# Shaping a minibinder against a Bacteroidota methyltransferase type 11 protein

The starting design is a helical minibinder of 67 residues, modelled against the strands and loops of a methyltransferase type 11 domain-containing protein from Bacteroidota.

Starting design: MKEHYEKLDLLQQAYVMKFFYAILNLKKAGVLITEEVIEAVIRENPPSIQEILRTPPVLEQVEELIR

Target, possibly one domain of the full protein: MPEIHWDANLYNKQHHFVSDYGADVLQWLAPKPSEDILDVGCGTGDLAAQIAEKGANIFGVDASTDMIATARKTYPELAFEVVDATKLPYRQLFDAIFSNATFHWIENQEALVEGLFRSLKTGGRLVAEFGGKGNVKSIIDAIASAAAQLNLADKVVTNFWFFPAISTYTSLLEAKGFEVEQAWLFDRPTKLNGEDGMYVWINQFAQHAFKNLNPEEAESIKKLAVSILKPHYYNNGEWTADYKRLRIKAWKR

This is the structural model for those sequences.
Amino acid sequence: MPEIHWDANLYNKQHHFVSDYGADVLQWLAPKPSEDILDVGCGTGDLAAQIAEKGANIFGVDASTDMIATARKTYPELAFEVVDATKLPYRQLFDAIFSNATFHWIENQEALVEGLFRSLKTGGRLVAEFGGKGNVKSIIDAIASAAAQLNLADKVVTNFWFFPAISTYTSLLEAKGFEVEQAWLFDRPTKLNGEDGMYVWINQFAQHAFKNLNPEEAESIKKLAVSILKPHYYNNGEWTADYKRLRIKAWKR
Amino acid sequence: MKEHYEKLDLLQQAYVMKFFYAILNLKKAGVLITEEVIEAVIRENPPSIQEILRTPPVLEQVEELIR
């Protein structure tokens, strides 16, 4: 059971800890005091805590036991549980559902969207932002080109993310009962820290692409991909990833 | 309370947390949290949840929240 400490200092901290990204997507969410809000894919809880600072009652879920353990330790007053987003157990409990950087990892999108709809109260809303069509295309293309140059193209997997177009995702939402209010597909070039930033990014997020390769083969592809990207995406000591995001707001009427 | 809470299923856990949030929100709004107020909030829940909310571990946690 989390320890709950609710005071004026939590509300006042909102002005000091909201980032430009957080302010932008949280404007679409528009959390209000006393709303019950589910954060799907909450990770270590930092965005959930920002939502709670607006006075909302936050419920964070993530499939990772390690992420939830960290969230509970960092924010012991907030509710966090280990839950598979395709198996949400809730029915008509939440005024809103929020999600960031999560949906593009989920294969069973129909189960996800059905559970989101079921979990919302009538009149409730969904606000989510994740990778959309074209997200990190330069990185995916560089990996594929490197693999082809090394005669390893048949061993590389590049279709493990779900990056939908607006029409694809809004049609899914509508088919499951949502009324879509807003959908926005936009470029968000994102700086990566350090001279090894692109190499680290590929190891962190694209490792599945190399699952059919021995370590030497995978390393050769990664190094060549970084070399291919460098003229266009490394400048003045900084790497840039070509992120492209889909942000949606939808209602359960 | 922790051992009791961890034995609840995910839906029951959500209802318990929602109950705690409701009590805290009433306190923040200046409502005196009496036994009558607690009972009124409990009765807004399904009967099986009401049974859980009336258990000693949950009610003891409410006492901590309103202290």
């Amino acid at each position: 059971m989390p320890e709950i400490h609710w005071d004026a200092n939590l509300y006042n901290k909102q002005h000091h800890f909201v980032s430009d990204y957080g302010a932008d997507v949280l404007q679409w969410l528009a959390p209000k005091p006393s709303e019950d809000i589910l954060d799907v894919g909450c990770g270590t809880g930092d965005l959930a805590a920002q939502i709670a600072e607006k006075g909302a009652n936050i419920f964070g879920v993530d499939a990772s036991t390690d992420m939830i353990a960290t969230a509970r330790k960092t924010y012991p007053e907030l509710a966090f549980e280990v839950v598979d987003a395709t198996k949400l157990p809730y029915r008509q409990l939440f005024d809103a559902i929020f999600s960031n950087a999560t949906f593009h990892w989920i294969e069973n999108q129909e189960a996800l969207v059905e559970g989101l709809f079921r979990s919302l109260k009538t009149g409730g809303r969904l606000v989510a932002e994740f990778g959309g069509k074209g997200n990190v295309k330069s990185i995916i293309d560089a990996i594929a080109s490197a693999a082809a140059q090394l005669n390893l193209a048949d061993k590389v997997v590049t279709n493990f993310w779900f990056f939908p177009a607006i029409s694809t995702y809004t049609s899914l939402l509508e088919a499951k009962g949502f009324e879509v209010e807003q959908a926005w597909l936009f470029d968000r070039p994102t700086k990566l820290n350090g001279e090894d930033g692109m190499y680290v990014w590929i190891n962190q997020f694209a490792q599945h692409a190399f699952k059919n390769l021995n370590p030497e083969e995978a390393e050769s592809i990664k190094k060549l991909a970084v070399s291919i990207l460098k003229p266009h995406y490394y400048n003045n000591g900084e790497w840039t990833a070509d992120y492209k995001r889909l942000r949606i707001k939808a209602w359960k009427r | 309370m922790k051992e009791h809470y961890e034995k609840l299923d995910l839906l029951q856990q959500a209802y318990v947390m929602k109950f705690f949030y409701a009590i805290l929100n009433l306190k923040k709004a200046g409502v005196l949290i009496t036994e009558e107020v607690i009972e009124a909030v409990i009765r807004e829940n399904p009967p099986s949840i009401q049974e859980i909310l009336r258990t000693p571990p949950v009610l003891e946690q409410v006492e901590e929240l309103i202290r």

The binder's second helix supplies most of the interface. At one end, its Leu10 rests against target Glu81, Val83 and Pro89, while Leu11 and Ala14 meet target Tyr90, and Tyr15 meets target Leu93. Further along, binder Met17 lies on target Ala79, and binder Lys18 forms a salt bridge with target Asp36, touching Phe59 and passing near the like-charged Lys121.

At the other end, binder Tyr21 covers target Asn57 and Phe59 and hydrogen-bonds to the backbone of Ile58 and Ala79. Binder Asn25 hydrogen-bonds to target Asn57, as Tyr5 in the first helix does to target Glu81.

Each round makes one or more replacements in the template, the best design so far. All structures and outcomes here are computed predictions, untested by experiment.

## Contacts with the target's strands

Problem: In round 1, what do M1L, Y5K and Y21I do together?

Solution: The variant ranks far worse than the starting design and cannot be placed reliably on the target. Binder Met1 has no stable contact to lose, but both tyrosines make hydrogen bonds. Isoleucine cannot reproduce those of Tyr21 with the target backbone, a plausible cause, although the replacements cannot be judged separately.

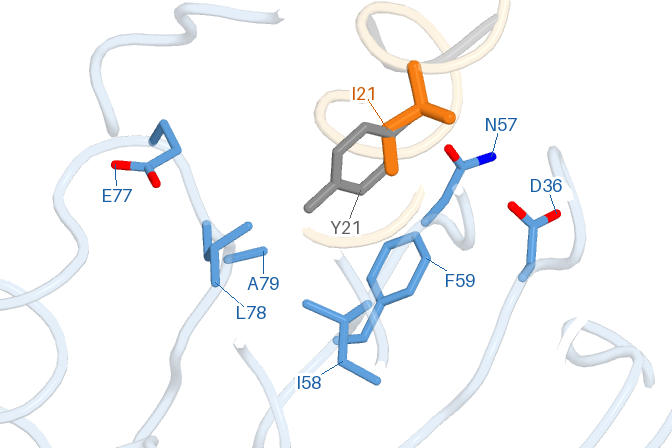
Y21I is overlaid on the earlier pose near target Asn57, Ile58, Phe59 and Ala79, with the old side chain gray, the new one orange and the target blue. In every panel, a dashed line is a polar contact in that particular model; the text goes by what most predictions agree on, which may be fewer bonds.

Problem: In round 2, how does M17I fare?

Solution: Predicted affinity falls sharply, and the binding arrangement becomes uncertain. Binder Met17 lies against target Ala79 in the template. Isoleucine is also hydrophobic, but it is shorter and branches next to the backbone, so it may not fit where flexible methionine does.

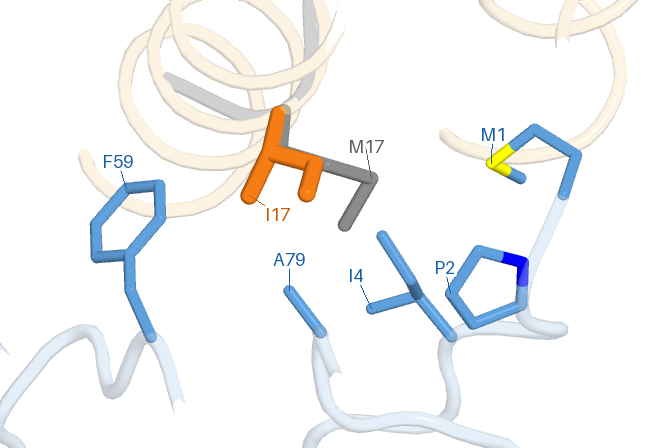
M17I is overlaid on the earlier pose beside target Phe59 and Ala79.

## The loop around target Tyr90

Problem: In round 3, what follows from D9T, L11E and L24I?

Solution: The set is predicted to improve binding, and all three replacements enter the template. Binder Leu11 leans on target Tyr90, whereas Glu11 forms a salt bridge with target Arg91. Binder positions 9 and 24 have no lasting contact before or after. The new charge pair is the most visible explanation, but this round does not isolate it.

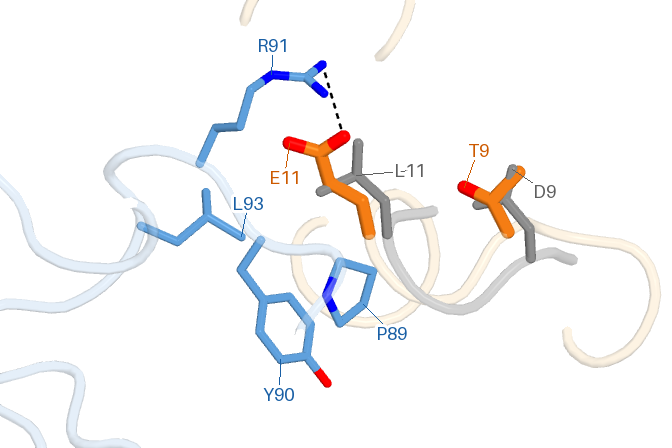
L11E and D9T appear with target Pro89, Tyr90, Arg91 and Leu93.

Problem: In round 4, what is the effect of Y15F?

Solution: It scores below the template, so Tyr15 stays. Either ring rests on target Leu93, and the contacts do not explain why losing the hydroxyl matters.

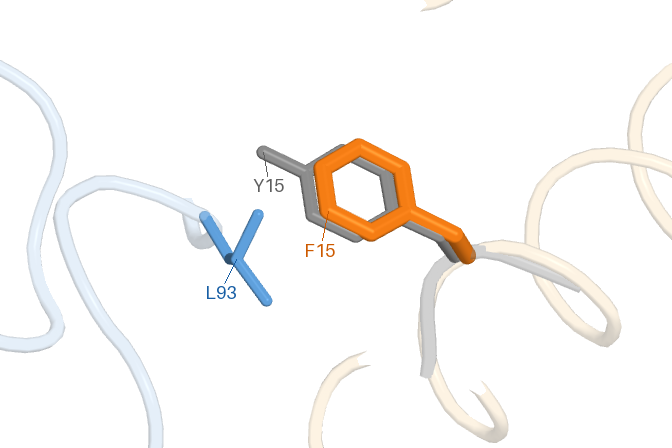
Y15F is shown beside target Leu93.

Problem: In round 5, how do L10F, E11L and K18R affect the design?

Solution: They are predicted to be strongly deleterious, and no dependable complex emerges. Leucine lacks the charge that pairs binder Glu11 with target Arg91. Phenylalanine may crowd the space by target Val83 and Pro89, and arginine may meet target Asp36 less neatly than lysine. Any of these could contribute.

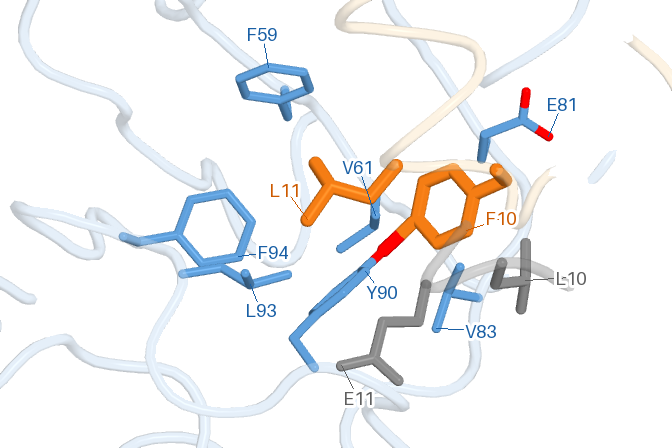
L10F and E11L are drawn with target Glu81, Val83, Tyr90 and Leu93.

Problem: In round 6, what happens with E11K, Q13M and Y15D?

Solution: The variant scores far below the template, with its placement unresolved. Lysine puts a positive charge where binder Glu11 pairs with target Arg91, and aspartate substitutes a charge for the ring on hydrophobic target Leu93. Both look unfavorable, though a cost from replacing binder Gln13, which only grazes target Glu81, cannot be excluded.

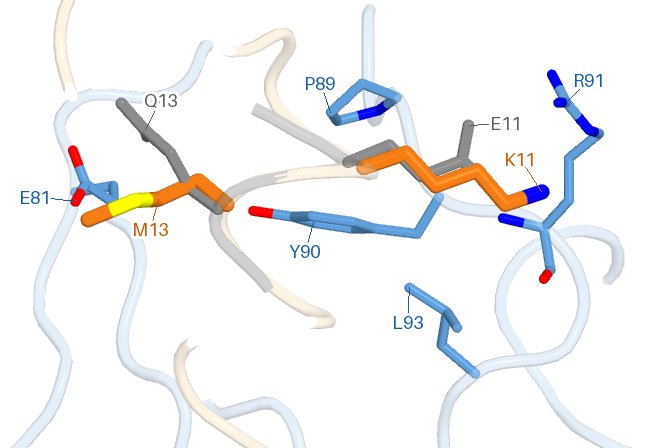
E11K and Q13M are superimposed on the earlier pose near target Glu81, Tyr90 and Arg91.

## The strands around target Ile58 and Ala79

Problem: In round 7, what does Y21K do?

Solution: It is predicted to impair binding severely, leaving no clear docking position. Binder Tyr21 spreads across target Asn57, Ile58 and Phe59 while hydrogen-bonding to the backbone of Ile58 and Ala79. Lysine has length but no flat ring, and its charge is probably costly to shield from water here.

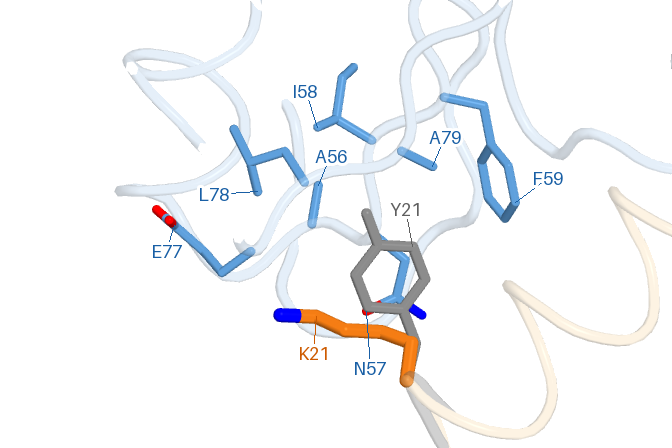
Y21K is overlaid on the earlier pose among target Asn57, Ile58, Phe59 and Ala79.

Problem: In round 8, where do L10V, Y21S and N25Q leave the design?

Solution: It ranks far worse, without a trustworthy fit to the target. Serine is probably too short to reach the backbone groups that binder Tyr21 engages. Valine also shortens the side chain facing target Val83 and Pro89, and glutamine lengthens the partner of target Asn57, so the cause may be shared.

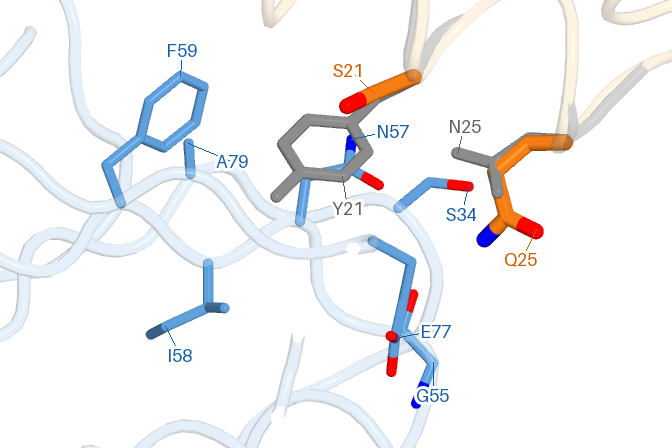
Y21S and N25Q are laid onto the earlier pose near target Ser34, Asn57, Phe59 and Ala79.

Problem: In round 9, how does Y21F compare with the template?

Solution: Predicted affinity falls, though less than with lysine. Binder Phe21 still covers target Asn57 and Phe59, but loses the packing against Ile58 and the backbone hydrogen bonds. This suggests that the ring helps seat the binder and the hydroxyl adds further grip. Tyr21 stays.

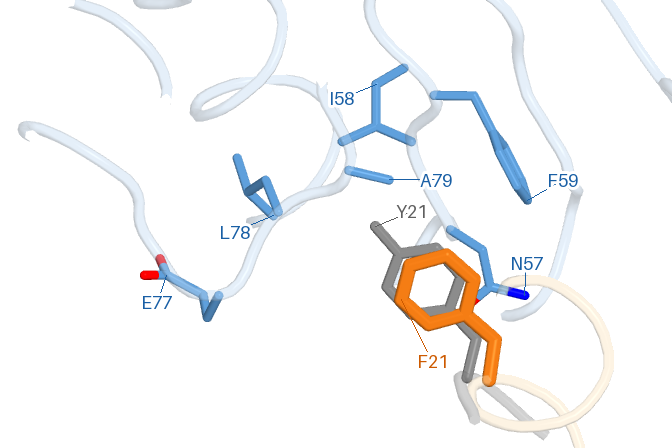
Y21F appears with target Asn57, Ile58, Phe59 and Ala79.

## Target Arg91 and the binder's third helix

Problem: In round 10, what comes of E11Y?

Solution: The replacement is predicted to be deleterious. The salt bridge from binder Glu11 to target Arg91 disappears, and tyrosine only brushes target Pro89, Tyr90 and Arg91. Such light contact apparently cannot make up for the charge pair.

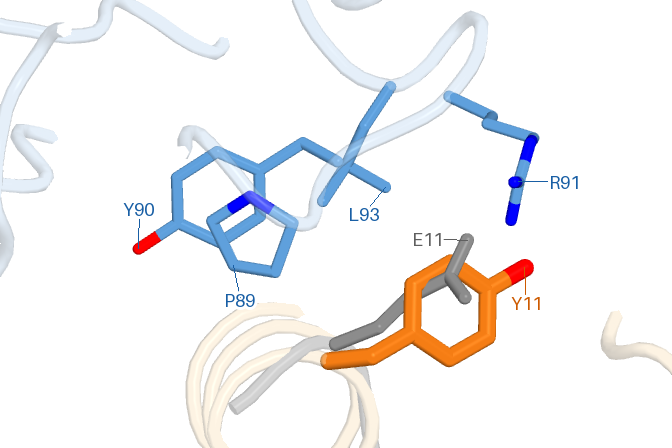
E11Y is shown with target Pro89, Tyr90, Arg91 and Leu93.

Problem: In round 11, what does E11D change?

Solution: The design ranks worse, so Glu11 stays. Aspartate keeps the negative charge but loses the salt bridge to target Arg91, merely skimming Pro89 and Tyr90. Being one carbon shorter, it probably lacks the reach. Elsewhere, binder Lys18 loses its contact with target Phe59.

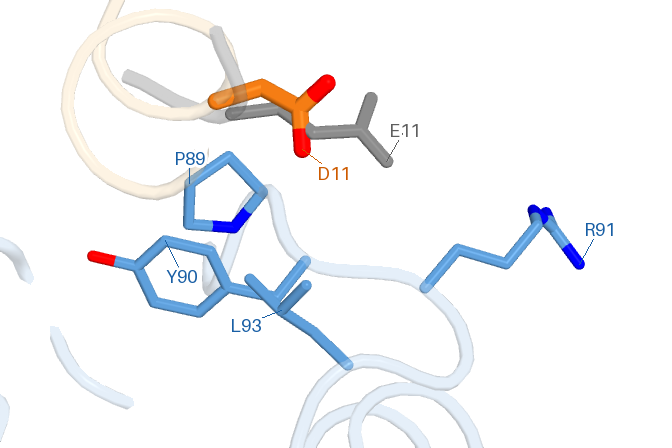
E11D is drawn beside target Pro89, Tyr90, Arg91 and Leu93.

Problem: In round 12, how does A40R fare?

Solution: It scores above the template and is carried forward. Binder position 40 lies in the third helix, where neither alanine nor arginine makes a persistent target contact. The contacts therefore leave this gain unexplained.

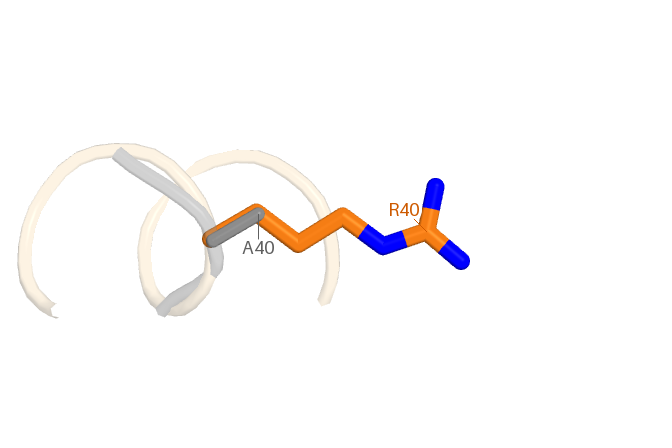
A40R is shown with no target residue close enough to draw.

## Polar contacts at target Asn57, Asp36 and Glu81

Problem: In round 13, what is the effect of N25L?

Solution: Predicted affinity falls steeply, and the binder has no well-defined position. Leucine is similar in size to binder Asn25, but cannot make its side-chain hydrogen bond to target Asn57. The polar amide thus seems to be what this site needs.

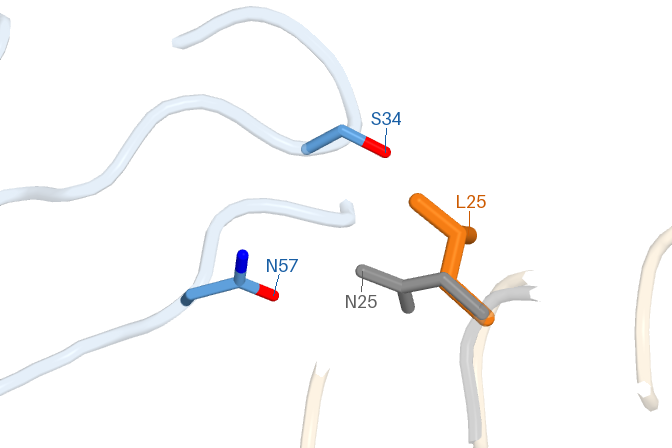
N25L is superimposed on the earlier pose beside target Ser34 and Asn57.

Problem: In round 14, what do L10R, E11A and K18D do together?

Solution: They are predicted to impair binding greatly, and no reliable arrangement is found. Aspartate turns binder Lys18's attraction to target Asp36 into likely repulsion, while arginine brings a charge to the largely hydrophobic spot by target Val83 and Pro89. In the current template, binder Glu11 only lightly contacts target Arg91 and its neighbors, so its loss may matter less. The individual costs remain unknown.

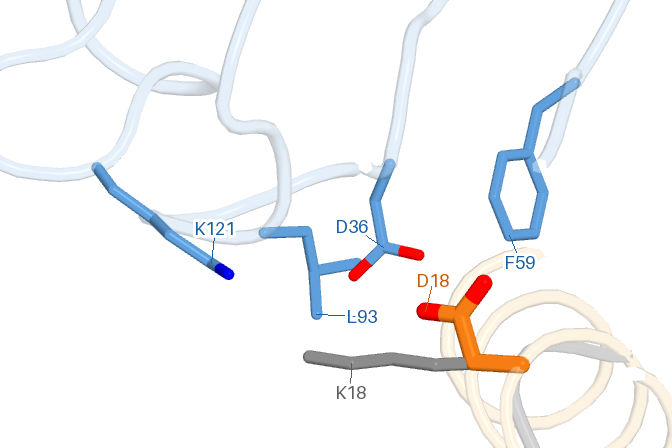
K18D is overlaid on the earlier pose near target Asp36, Phe59, Leu93 and Lys121.

Problem: In round 15, what happens with Q13R?

Solution: Predicted affinity rises, and Arg13 joins the template. Where binder Gln13 just grazes target Glu81, the longer, positive arginine forms a salt bridge with it. Target Arg72 places a like charge nearby, but the attraction appears to outweigh that repulsion.

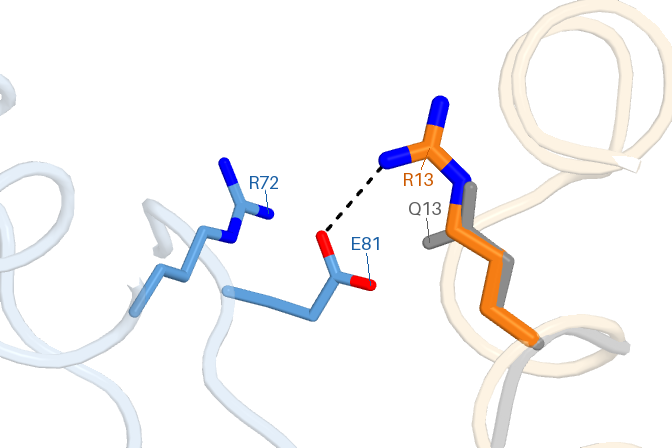
Q13R appears with target Arg72 and Glu81.

Problem: In round 16, what follows from Y5F, L10V and R13K?

Solution: The variant scores below the template and is set aside. Binder Phe5 loses tyrosine's hydrogen bond to target Glu81 and hardly meets that residue, while binder Lys13 keeps the salt bridge and packs against it. Binder Val10 touches target Val83 and Tyr90 as well as Glu81 and Pro89, the partners of Leu10 in this template. The lost hydrogen bond is a reasonable suspect, though it is not tested alone.

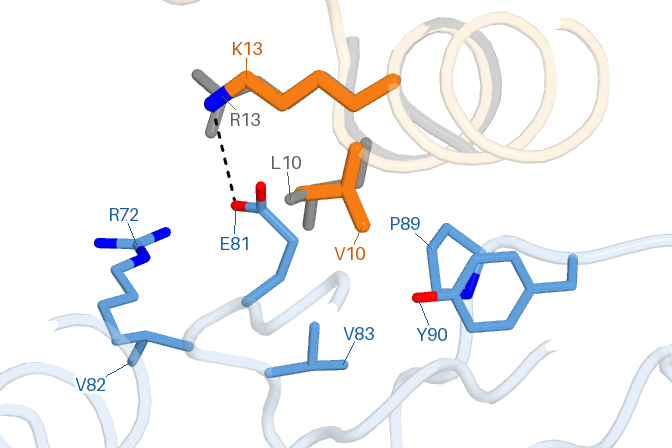
L10V and R13K are drawn with target Arg72, Glu81, Val83, Pro89 and Tyr90.

## The whole interface

The best design overall comes from round 15 and carries D9T, L11E, Q13R, L24I and A40R. It ranks far better than the starting design, and its interface is predicted with confidence.

Final design: MKEHYEKLTLEQRAYVMKFFYAIINLKKAGVLITEEVIERVIRENPPSIQEILRTPPVLEQVEELIR

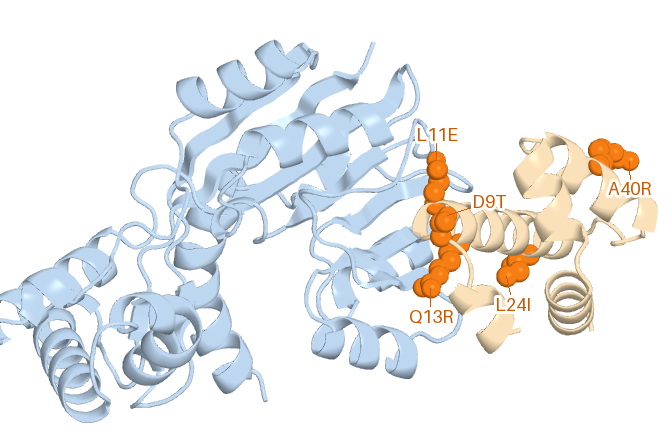
The final complex shows the target in pale blue and the binder in pale orange, with side chains that differ from the start as orange spheres.

The predictions favor a binder helix that combines close packing with well-placed polar groups. The clearest preferences are Tyr21, with its ring on target Phe59 and its hydroxyl at the strand backbone, flexible Met17 against target Ala79, and Asn25 hydrogen-bonded to target Asn57. Tyrosine is also preferred to phenylalanine at binder position 15.

Among charged side chains, they favor binder Arg13 opposite target Glu81 and binder Glu11 near target Arg91, although the latter salt bridge does not persist in the final model. Binder Arg40 is favored without an evident contact. Keeping the binder's hydrogen-bonding Tyr5, hydrophobic Leu10 and positive Lys18 is supported only by combined replacements, and the small Ala14, against target Phe59 and Tyr90, is never varied.

The changes to avoid, by these predictions, are removing the ring or hydroxyl at binder position 21, putting isoleucine at 17 or leucine at 25, shortening Glu11, and probably reversing the charge at 11 or 18.